Nanobody side chains at the surface of FeoA

FeoA is a small protein involved in bacterial uptake of ferrous iron. The binder here is a nanobody, a single antibody domain with three variable loops, CDR1 to CDR3, on a supporting framework.

Target sequence: MSTVTVEQLLPGTSGIISSIQGEPAIRRRLMEMGVLPGSEITLMKWAPLGDPAECNIRGYKLSLRRAEAALITVEPKKGK

Starting nanobody: QVQLVESGGGLVQAGDSLRLACAASGITSNIFVMGWFRQAPGKEREYIARIFVADGATYYADSVKGRYTISRDNAKNTAYLQMNSLKPEDTANYYCAADTYSGFGGAGRSSTYWGQGTQVTVSS

Here is the predicted structure of the unmutated complex.
């Protein structure tokens, strides 16, 4: 109820990762890049053609395709 | 690392058609999407259309839907914009854009490249 995907975040907003969906290989690659339950992720902006998104996770920049961002469930951080 | 060159602009009459081309050169293997924007004098740049390289999926802005068709020749790394039933309000500088994405083998990196634009002028 209070969770959304990274794809659904408003640009400039953050969430705390609760789960990662998708095929095991995709999940493993995301986790290797630091996309882990309990970590904060920020959706910074979308590229001009609408894909990918520039995200910040643990202080590092990571570009996620729209389909990848949709696999990451977060609890949004309001006001922060 | 990627250069985009637009062509096909010009002066036409209302109701005419034009076909724009955007040729990509350089290190093109990571291009996953190409698209078109336009900018009329005194207006903000408008996103018009895009096409994904892998599956050919397209998107069109409502202002051009049904009149414009985007396509791509993968062998030539070239995107095309077919513009039909042109109206004076379609007058603008048309810009090609491409995005690259390296995937996680390349640490999730992306870049946006722009052409220098081609002018389309539609007179009544």
């Amino acid at each position: 109820m209070s969770t959304v995907t990274v794809e659904q975040l408003l640009p400039g907003t953050s969430g705390i990762i609760s789960s990662i969906q998708g095929e095991p290989a995709i999940r493993r690659r995301l986790m290797e890049m630091g996309v882990l339950p309990g970590s904060e992720i920020t959706l910074m902006k979308w590229a001009p053609l609408g894909d990918p998104a520039e995200c910040n996770i643990r202080g590092y920049k990571l570009s996620l395709r729209r389909a990848e961002a949709a696999l990451i469930t977060v609890e949004p951080k309001k006001g922060k | 690392q990627v250069q985009l060159v637009e062509s096909g602009g010009g002066l036409v009459q209302a109701g005419d058609s034009l076909r724009l081309a955007c040729a990509a050169s350089g290190i093109t293997s990571n291009i996953f999407v190409m698209g078109w924007f336009r900018q009329a004098p005194g207006k903000e740049r408008e996103y018009i259309a895009r096409i994904f390289v892998a599956d050919g999926a397209t998107y069109y802005a409502d202002s051009v839907k049904g009149r414009y068709t985007i396509s791509r020749d993968n062998a030539k790394n070239t995107a095309y914009l077919q513009m039909n039933s042109l109206k004076p309000e379609d007058t603008a500088n048309y810009y090609c854009a491409a995005d690259t994405y390296s995937g996680f083998g390349g640490a999730g990196r992306s870049s946006t490249y722009w052409g220098q634009g081609t002018q389309v002028t539609v007179s009544s």

The site on FeoA includes a loop from Ala47 to Pro52, a strand from Leu62 to Leu64, the following loop residue Arg65, and the helical residues Arg29, Leu30, Met33, Arg66 and Glu68. Numbering is sequential along each chain and follows no antibody scheme.

Every structure here is a prediction, and every verdict on binding is computed from it, not measured. Each trial makes one or more swaps in the working design, the best nanobody so far, and is compared with it.

Trial 1. What happens when the nanobody's CDR1 changes from phenylalanine 32 to aspartate? Result: Predicted affinity decreases sharply. Phe32 lies against FeoA's Asp51, Pro52 and Arg65, whereas the variant has no reliable binding pose. Aspartate removes a broad ring and puts a negative charge near the target's Asp51, either of which may be costly. The starting nanobody remains the working design.

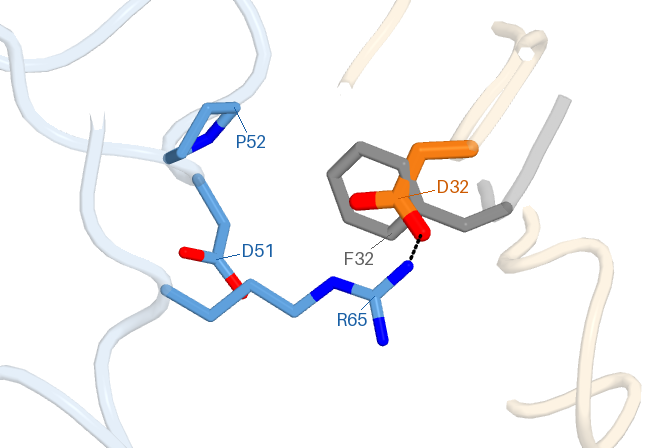
Phenylalanine 32 to aspartate beside FeoA's Asp51, Pro52 and Arg65, with the old side chain in gray, the new one in orange and target residues in blue. Here and below, any dashes link polar atoms that lie close in one sampled model; the discussion ignores those that don't recur across predictions.

Trial 2. How does the nanobody respond to changing alanine 107 to leucine in CDR3? Result: Predicted affinity is much lower. Ala107 only grazes the target's Met33 and Leu62. A larger nonpolar side chain could in principle reach them better, but the variant cannot be placed on FeoA with confidence. Leucine may be too bulky for this part of the loop, and the swap is dropped.

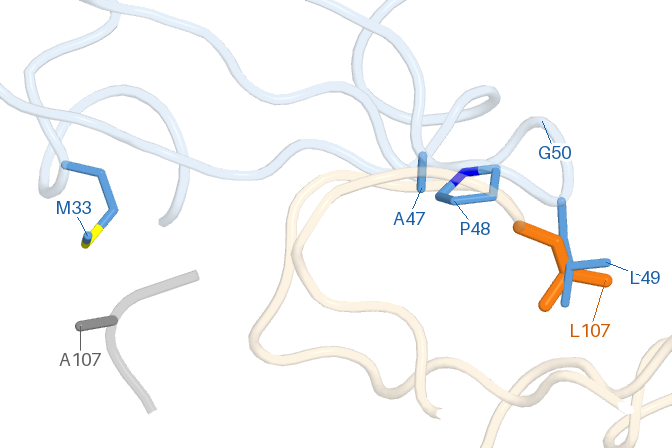
Alanine 107 to leucine, overlaid on the earlier design's pose, with FeoA's Met33 and Ala47 to Gly50.

Trial 3. What if valine 33 to isoleucine, in CDR1, accompanies alanine 107 to leucine? Result: Predicted affinity decreases. The nanobody's Val33 touches FeoA's Leu49, and isoleucine adds a carbon at that nonpolar contact. The decline is less severe than with Leu107 alone, but the pose is again uncertain, so no contact explains the difference. Neither swap is kept.

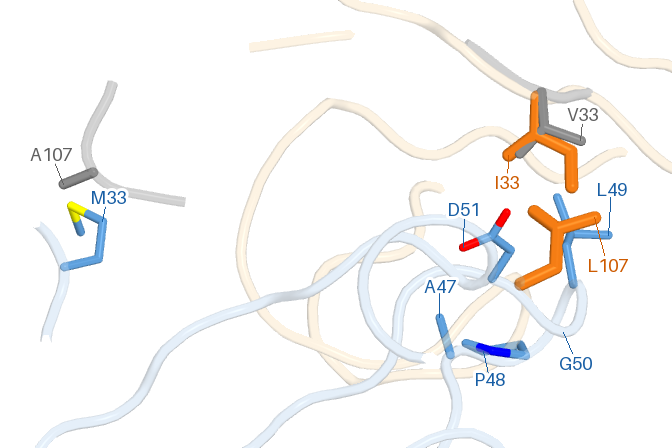
Valine 33 to isoleucine and alanine 107 to leucine, overlaid on the earlier design's pose, with FeoA's Met33 and Ala47 to Asp51.

Trial 4. What follows from changing threonine 112 to aspartate in CDR3? Result: The variant has lower predicted affinity. The nanobody's Thr112 rests against FeoA's Pro48, and no dependable pose emerges after the swap. A proline ring offers nothing to pair with a charge, which probably makes it a poor neighbor for aspartate. Thr112 stays.

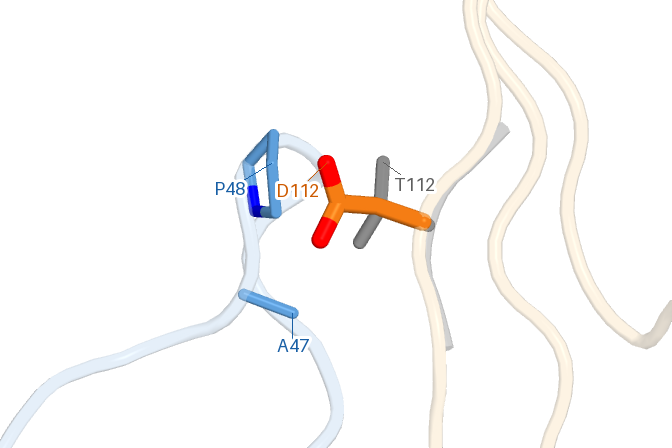
Threonine 112 to aspartate near FeoA's Ala47 and Pro48.

Trial 5. How does phenylalanine 32 to aspartate fare alongside glycine 108 to asparagine in CDR3? Result: There is a large decrease in predicted affinity. In the working design, the backbone of Gly108 hydrogen bonds with FeoA's Ser63, including a backbone-to-backbone bond. A side chain could disturb that close approach, but the variant's placement is unresolved. Asp32 alone already brings a large predicted loss, so the effect of Asn108 is unknown. Both swaps are discarded.

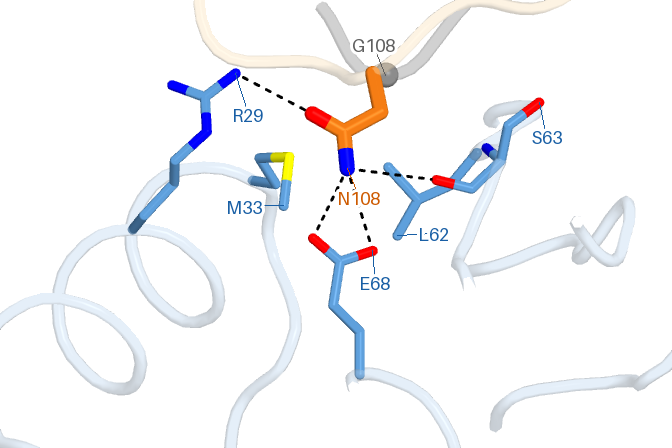
Glycine 108 to asparagine, with FeoA's Arg29, Met33, Leu62, Ser63 and Glu68.

Trial 6. What is the effect of changing the nanobody's phenylalanine 32 to tyrosine? Result: Predicted affinity is far lower. Tyrosine keeps the ring and adds only a hydroxyl, yet the modelled complex becomes unreliable. An aromatic ring alone is evidently not enough, and the spot beside FeoA's Asp51, Pro52 and Arg65 may not accommodate the extra length or polarity. Phe32 is retained.

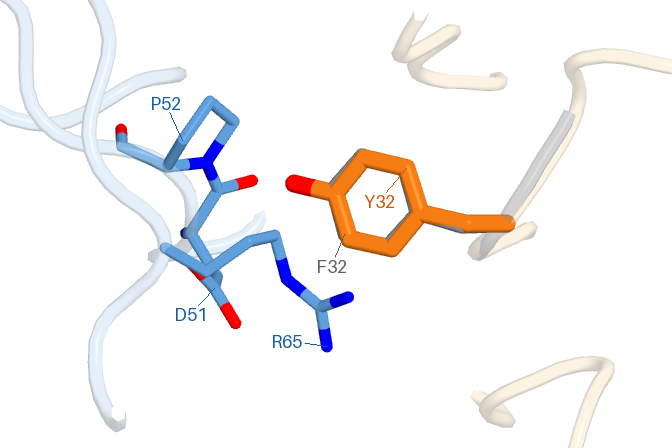
Phenylalanine 32 to tyrosine, overlaid on the earlier design's pose, with FeoA's Asp51, Pro52 and Arg65.

Trial 7. What comes of combining phenylalanine 32 to methionine with arginine 109 to histidine in CDR3? Result: The pair decreases predicted affinity. Methionine is nonpolar but lacks the flat face that the nanobody's Phe32 presents to the target, while Arg109 only brushes FeoA's Ser63 to begin with. Without a trustworthy pose or a separate test of either swap, the loss cannot be assigned. The working design is unchanged.

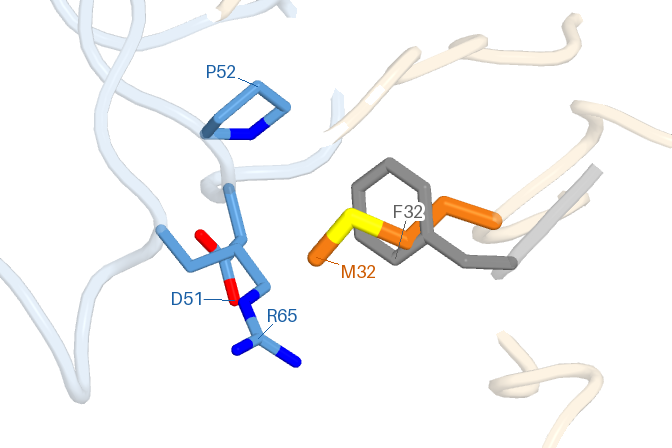
Phenylalanine 32 to methionine beside FeoA's Asp51, Pro52 and Arg65.

Trial 8. What happens when CDR2 takes both phenylalanine 52 to tyrosine and alanine 57 to isoleucine? Result: Predicted affinity increases greatly. The nanobody's Tyr52 keeps the ring contact with FeoA's Asp51 and adds a hydrogen bond to it, a natural pairing of hydroxyl and carboxylate. Position 57 makes no lasting target contact as either residue. Elsewhere, the nanobody's Tyr101 loses its hydrogen bond to the backbone of FeoA's Ser63. The new bond is a plausible source of the gain, although an indirect effect of Ile57 cannot be excluded. Both swaps enter the working design.

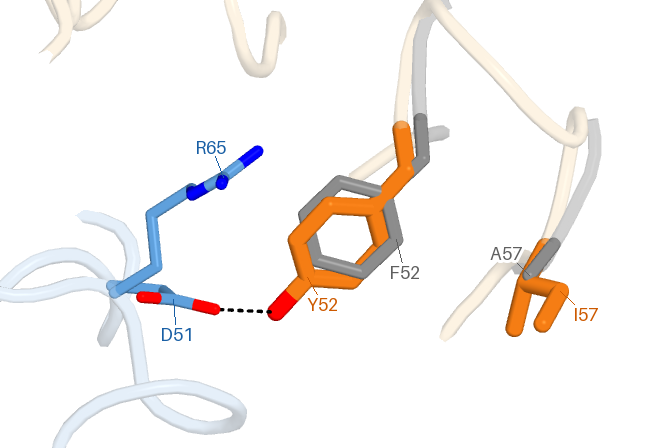
Phenylalanine 52 to tyrosine and alanine 57 to isoleucine, with FeoA's Asp51 and Arg65.

Trial 9. How do aspartate 99 to leucine and glycine 108 to glutamate, both in CDR3, affect the nanobody? Result: Predicted affinity is substantially lower. Before the swaps, Asp99 touches FeoA's Pro52 and Gly108 bonds through its backbone to FeoA's Ser63. Afterward, no convincing pose is found. Leucine might crowd the target's loop, or glutamate might disrupt the backbone pairing, but the trial cannot separate these ideas. Neither is carried forward.

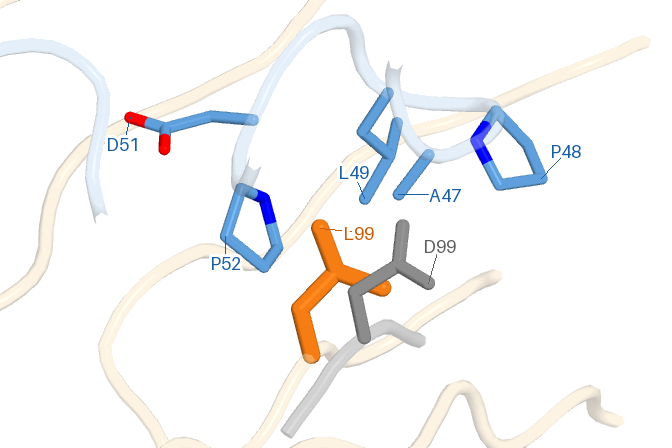
Aspartate 99 to leucine beside FeoA's loop from Ala47 to Pro52.

Trial 10. What if tyrosine 52 to leucine in CDR2 is paired with serine 110 to aspartate in CDR3? Result: A steep decrease in predicted affinity follows. Leu52 loses both the ring contact and the hydrogen bond with FeoA's Asp51. Asp110 merely skims FeoA's Ser63, where serine hydrogen bonds to it and also touches FeoA's Pro52. The nanobody's Tyr47 leaves the target's Leu49, and the backbone pairing with Ser63 passes from the nanobody's Gly108 to its Phe104. New contacts, a hydrogen bond from the nanobody's Asp99 to the Leu49 backbone and its Ala107 against FeoA's Lys61, apparently do not compensate. Both swaps are set aside.

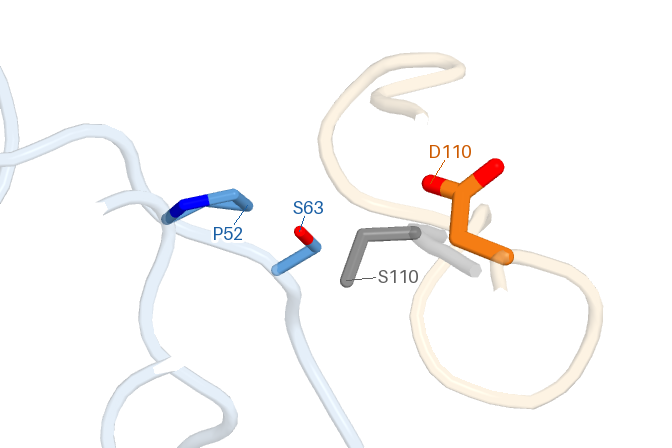
Serine 110 to aspartate near FeoA's Pro52 and Ser63.

Trial 11. What does alanine 107 to leucine do in the working design that carries Tyr52 and Ile57? Result: Again, predicted affinity is much lower. The light contact of Ala107 with FeoA's Met33 and Leu62 gives way to an uncertain pose. Seeing this in both backgrounds suggests that a side chain with little target contact need not have room to grow. Ala107 stays.

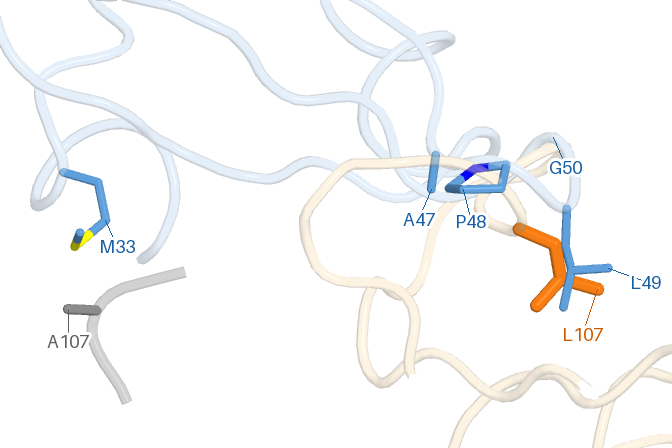
Alanine 107 to leucine, superimposed on the earlier design's pose, with FeoA's Met33 and Ala47 to Gly50.

Trial 12. How does CDR3 respond to aspartate 99 to threonine together with tyrosine 101 to arginine? Result: Predicted affinity decreases. The nanobody's Tyr101 lies against FeoA's Ser63, Arg65 and Glu68 and hydrogen bonds to Glu68. Arg101 keeps contact with Arg65 and forms a salt bridge with Glu68, but brings its positive charge close to the target's Arg29 and Arg65. Thr99 only grazes FeoA's Leu49, Asp51 and Pro52. The nanobody's Phe104 also loses contact with the target's Arg29, Leu30 and Met33. Repulsion and lost packing may outweigh the salt bridge, and the pair is dropped.

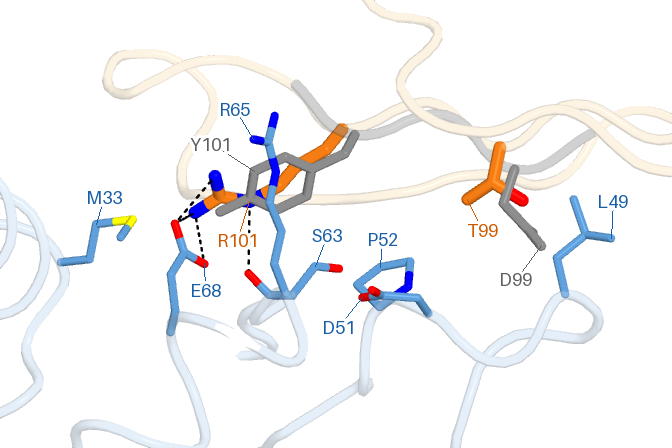
Tyrosine 101 to arginine and aspartate 99 to threonine, with FeoA's Met33, Leu49, Asp51, Pro52, Ser63, Arg65 and Glu68.

Trial 13. What happens when phenylalanine 32 to aspartate is made in the current working design? Result: Predicted affinity decreases by a wide margin. This time the pose can be read. Asp32 forms a salt bridge with FeoA's Arg65, and the nanobody's Tyr101 regains its bond to the target's Ser63 backbone. However, the ring's packing against FeoA's Asp51, Pro52 and Arg65 is gone, and it seems to be worth more than the charge pair. Phe32 remains.

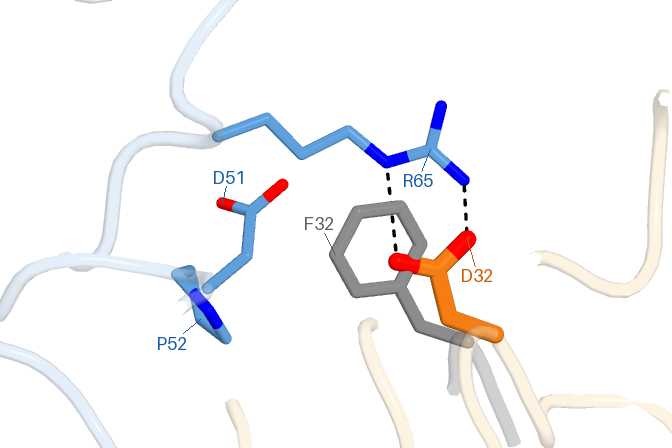
Phenylalanine 32 to aspartate, with FeoA's Asp51, Pro52 and Arg65.

Trial 14. What does the nanobody's aspartate 99 to threonine do on its own? Result: Predicted affinity is higher. Asp99 rests against FeoA's Pro52, while Thr99 makes only faint contact with the target's Leu49, Asp51 and Pro52. The nanobody's Tyr101 recovers its hydrogen bond to the backbone of FeoA's Ser63, and its Ser110 loses a bond to that residue. These contacts do not clearly explain the gain, though removing a negative charge near the target's Asp51 may help. The result also points to Arg101 as the likely liability in trial 12. Thr99 joins the working design.

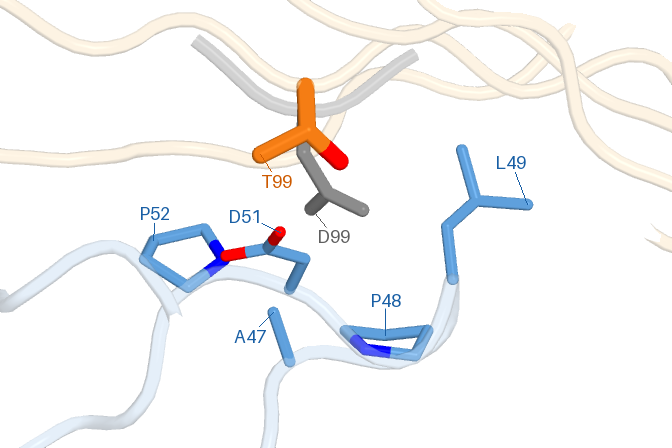
Aspartate 99 to threonine beside FeoA's loop from Ala47 to Pro52.

Trial 15. What is the effect of arginine 50 to lysine in CDR2 with serine 110 to glycine in CDR3? Result: The combination has lower predicted affinity. Like arginine, Lys50 touches FeoA's Leu49, hydrogen bonds to its backbone and sits near the positive charge of FeoA's Arg66. Gly110 gives up serine's contact with the target's Pro52 and only brushes its Ser63. That lost contact or a looser loop could be responsible, but lysine may contribute too. Neither swap is adopted.

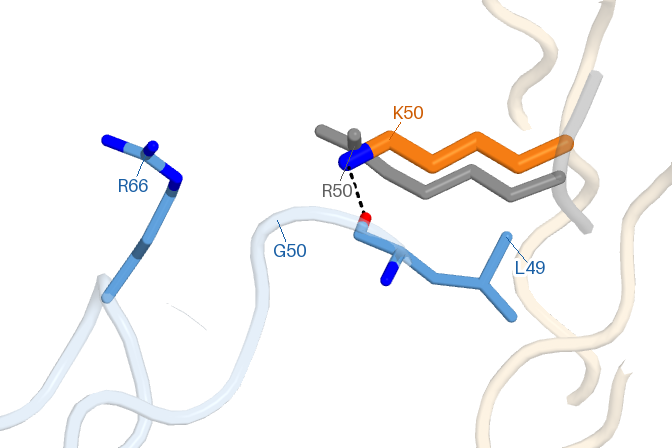
Arginine 50 to lysine, with FeoA's Leu49, Gly50 and Arg66.

Trial 16. How does the nanobody fare with phenylalanine 32 to glutamate? Result: Predicted affinity decreases. Glu32 is long enough both to lie against FeoA's Arg65 and to form a salt bridge with it, and the nanobody's Ser110 regains its bond to the target's Ser63. Contact with FeoA's Asp51 and Pro52 is lost, however. As with aspartate, a charge pair appears unable to replace the ring, so Phe32 is kept.

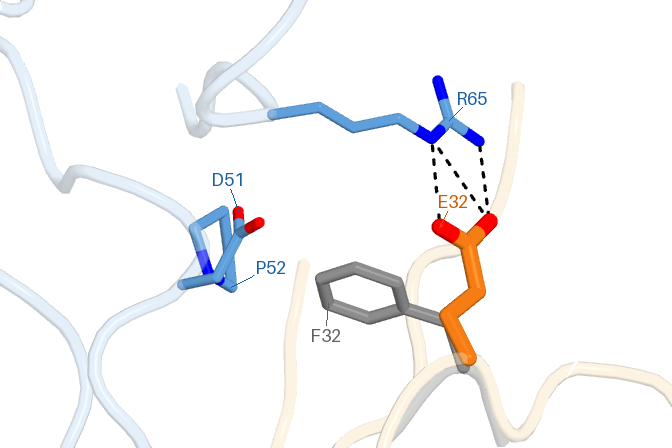
Phenylalanine 32 to glutamate beside FeoA's Asp51, Pro52 and Arg65.

Trial 17. What follows from tyrosine 52 to phenylalanine in CDR2 plus threonine 112 to serine in CDR3? Result: Predicted affinity is lower. Phe52 still touches FeoA's Asp51 but cannot hydrogen bond to it, while Ser112 preserves contact with FeoA's Pro48. At the target's Ser63, the nanobody's Ser110 gains a hydrogen bond and its Tyr101 loses one. The nanobody's Arg50 is also no longer close to FeoA's Arg66. The decline fits a useful role for the Tyr52 hydroxyl, although the accompanying swap prevents a clean test. Both are discarded.

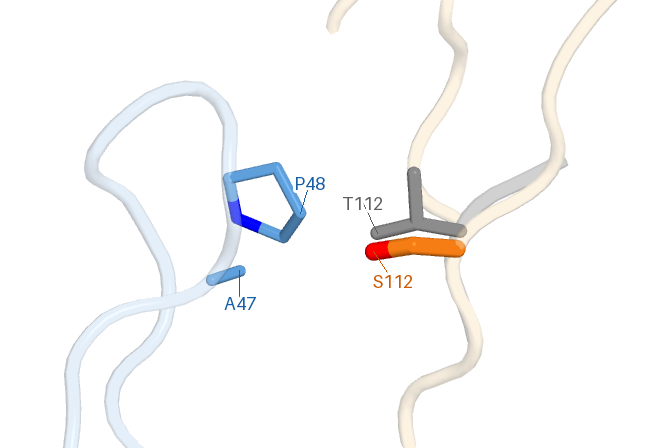
Threonine 112 to serine near FeoA's Ala47 and Pro48.

Trial 18. What happens with arginine 50 to isoleucine in CDR2 and phenylalanine 104 to histidine in CDR3? Result: Predicted affinity decreases steeply. The nanobody's Phe104 nestles among FeoA's Arg29, Leu30, Met33, Leu62, Leu64 and Glu68, whereas the smaller, more polar His104 just grazes Arg29. Ile50 still touches the target's Leu49 and removes the like charge near its Arg66, but loses the hydrogen bond to the Leu49 backbone. The nanobody's Tyr47 also parts from Leu49. Vacating the largely nonpolar patch is a likely cause, though the swaps are not tested separately. Neither is kept.

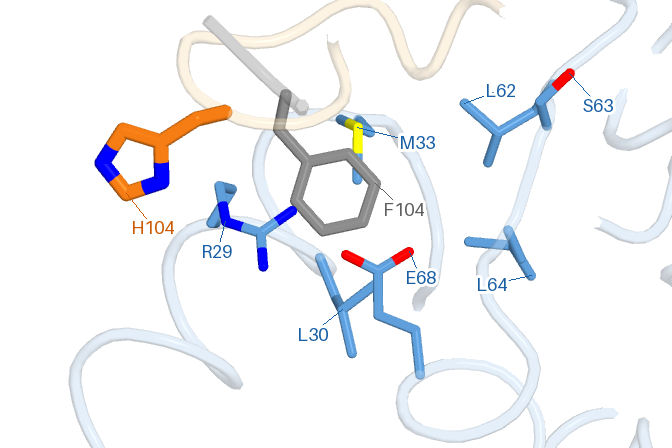
Phenylalanine 104 to histidine, with FeoA's Arg29, Leu30, Met33, Leu62, Ser63, Leu64 and Glu68.

The best design overall comes from trial 14 and carries phenylalanine 52 to tyrosine, alanine 57 to isoleucine and aspartate 99 to threonine. Its predicted affinity is much higher than that of the starting nanobody, and its interface is modelled with confidence.

Final nanobody: QVQLVESGGGLVQAGDSLRLACAASGITSNIFVMGWFRQAPGKEREYIARIYVADGITYYADSVKGRYTISRDNAKNTAYLQMNSLKPEDTANYYCAATTYSGFGGAGRSSTYWGQGTQVTVSS

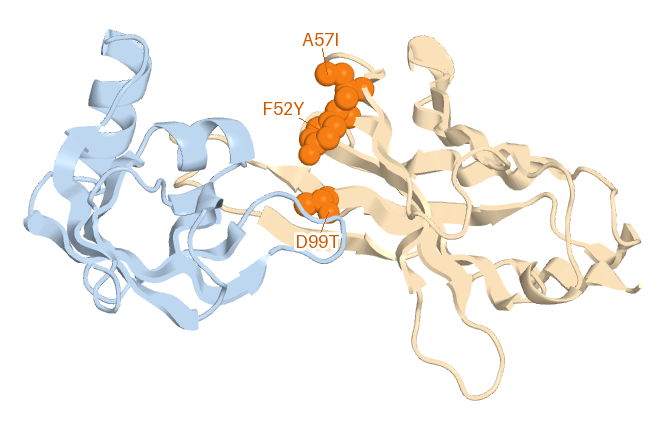
The whole final complex, with FeoA in pale blue, the nanobody in pale orange and side chains that differ from the start as orange spheres.

What does FeoA want from a binder? Around its Pro48 and Leu49, the predictions favor a mostly nonpolar cradle, formed here by the nanobody's Val33, Phe37, Tyr47, Ala97, Thr112 and Trp114, with Arg50 bonding to the target's backbone. They favor phenylalanine at binder position 32, against FeoA's Asp51, Pro52 and Arg65, and a ring with a hydroxyl at binder position 52 to bond with Asp51, though that gain is seen only together with Ile57. At binder position 99, threonine is preferred to aspartate.

Along FeoA's strand and helices, the predictions favor the nanobody's Phe104 in the patch around the target's Leu30, Met33, Leu62 and Leu64, and its Tyr101 bonding to the target's Ser63 and Glu68. They also favor keeping the nanobody's small Ala107, Gly108 and Ser110, with the Gly108 backbone paired to Ser63. The evidence for positions 50, 101, 104, 108 and 110 comes only from combined swaps. The predictions argue against leucine at binder position 107, aspartate at 112, tyrosine at 32, and trading the ring at 32 or 101 for a salt bridge.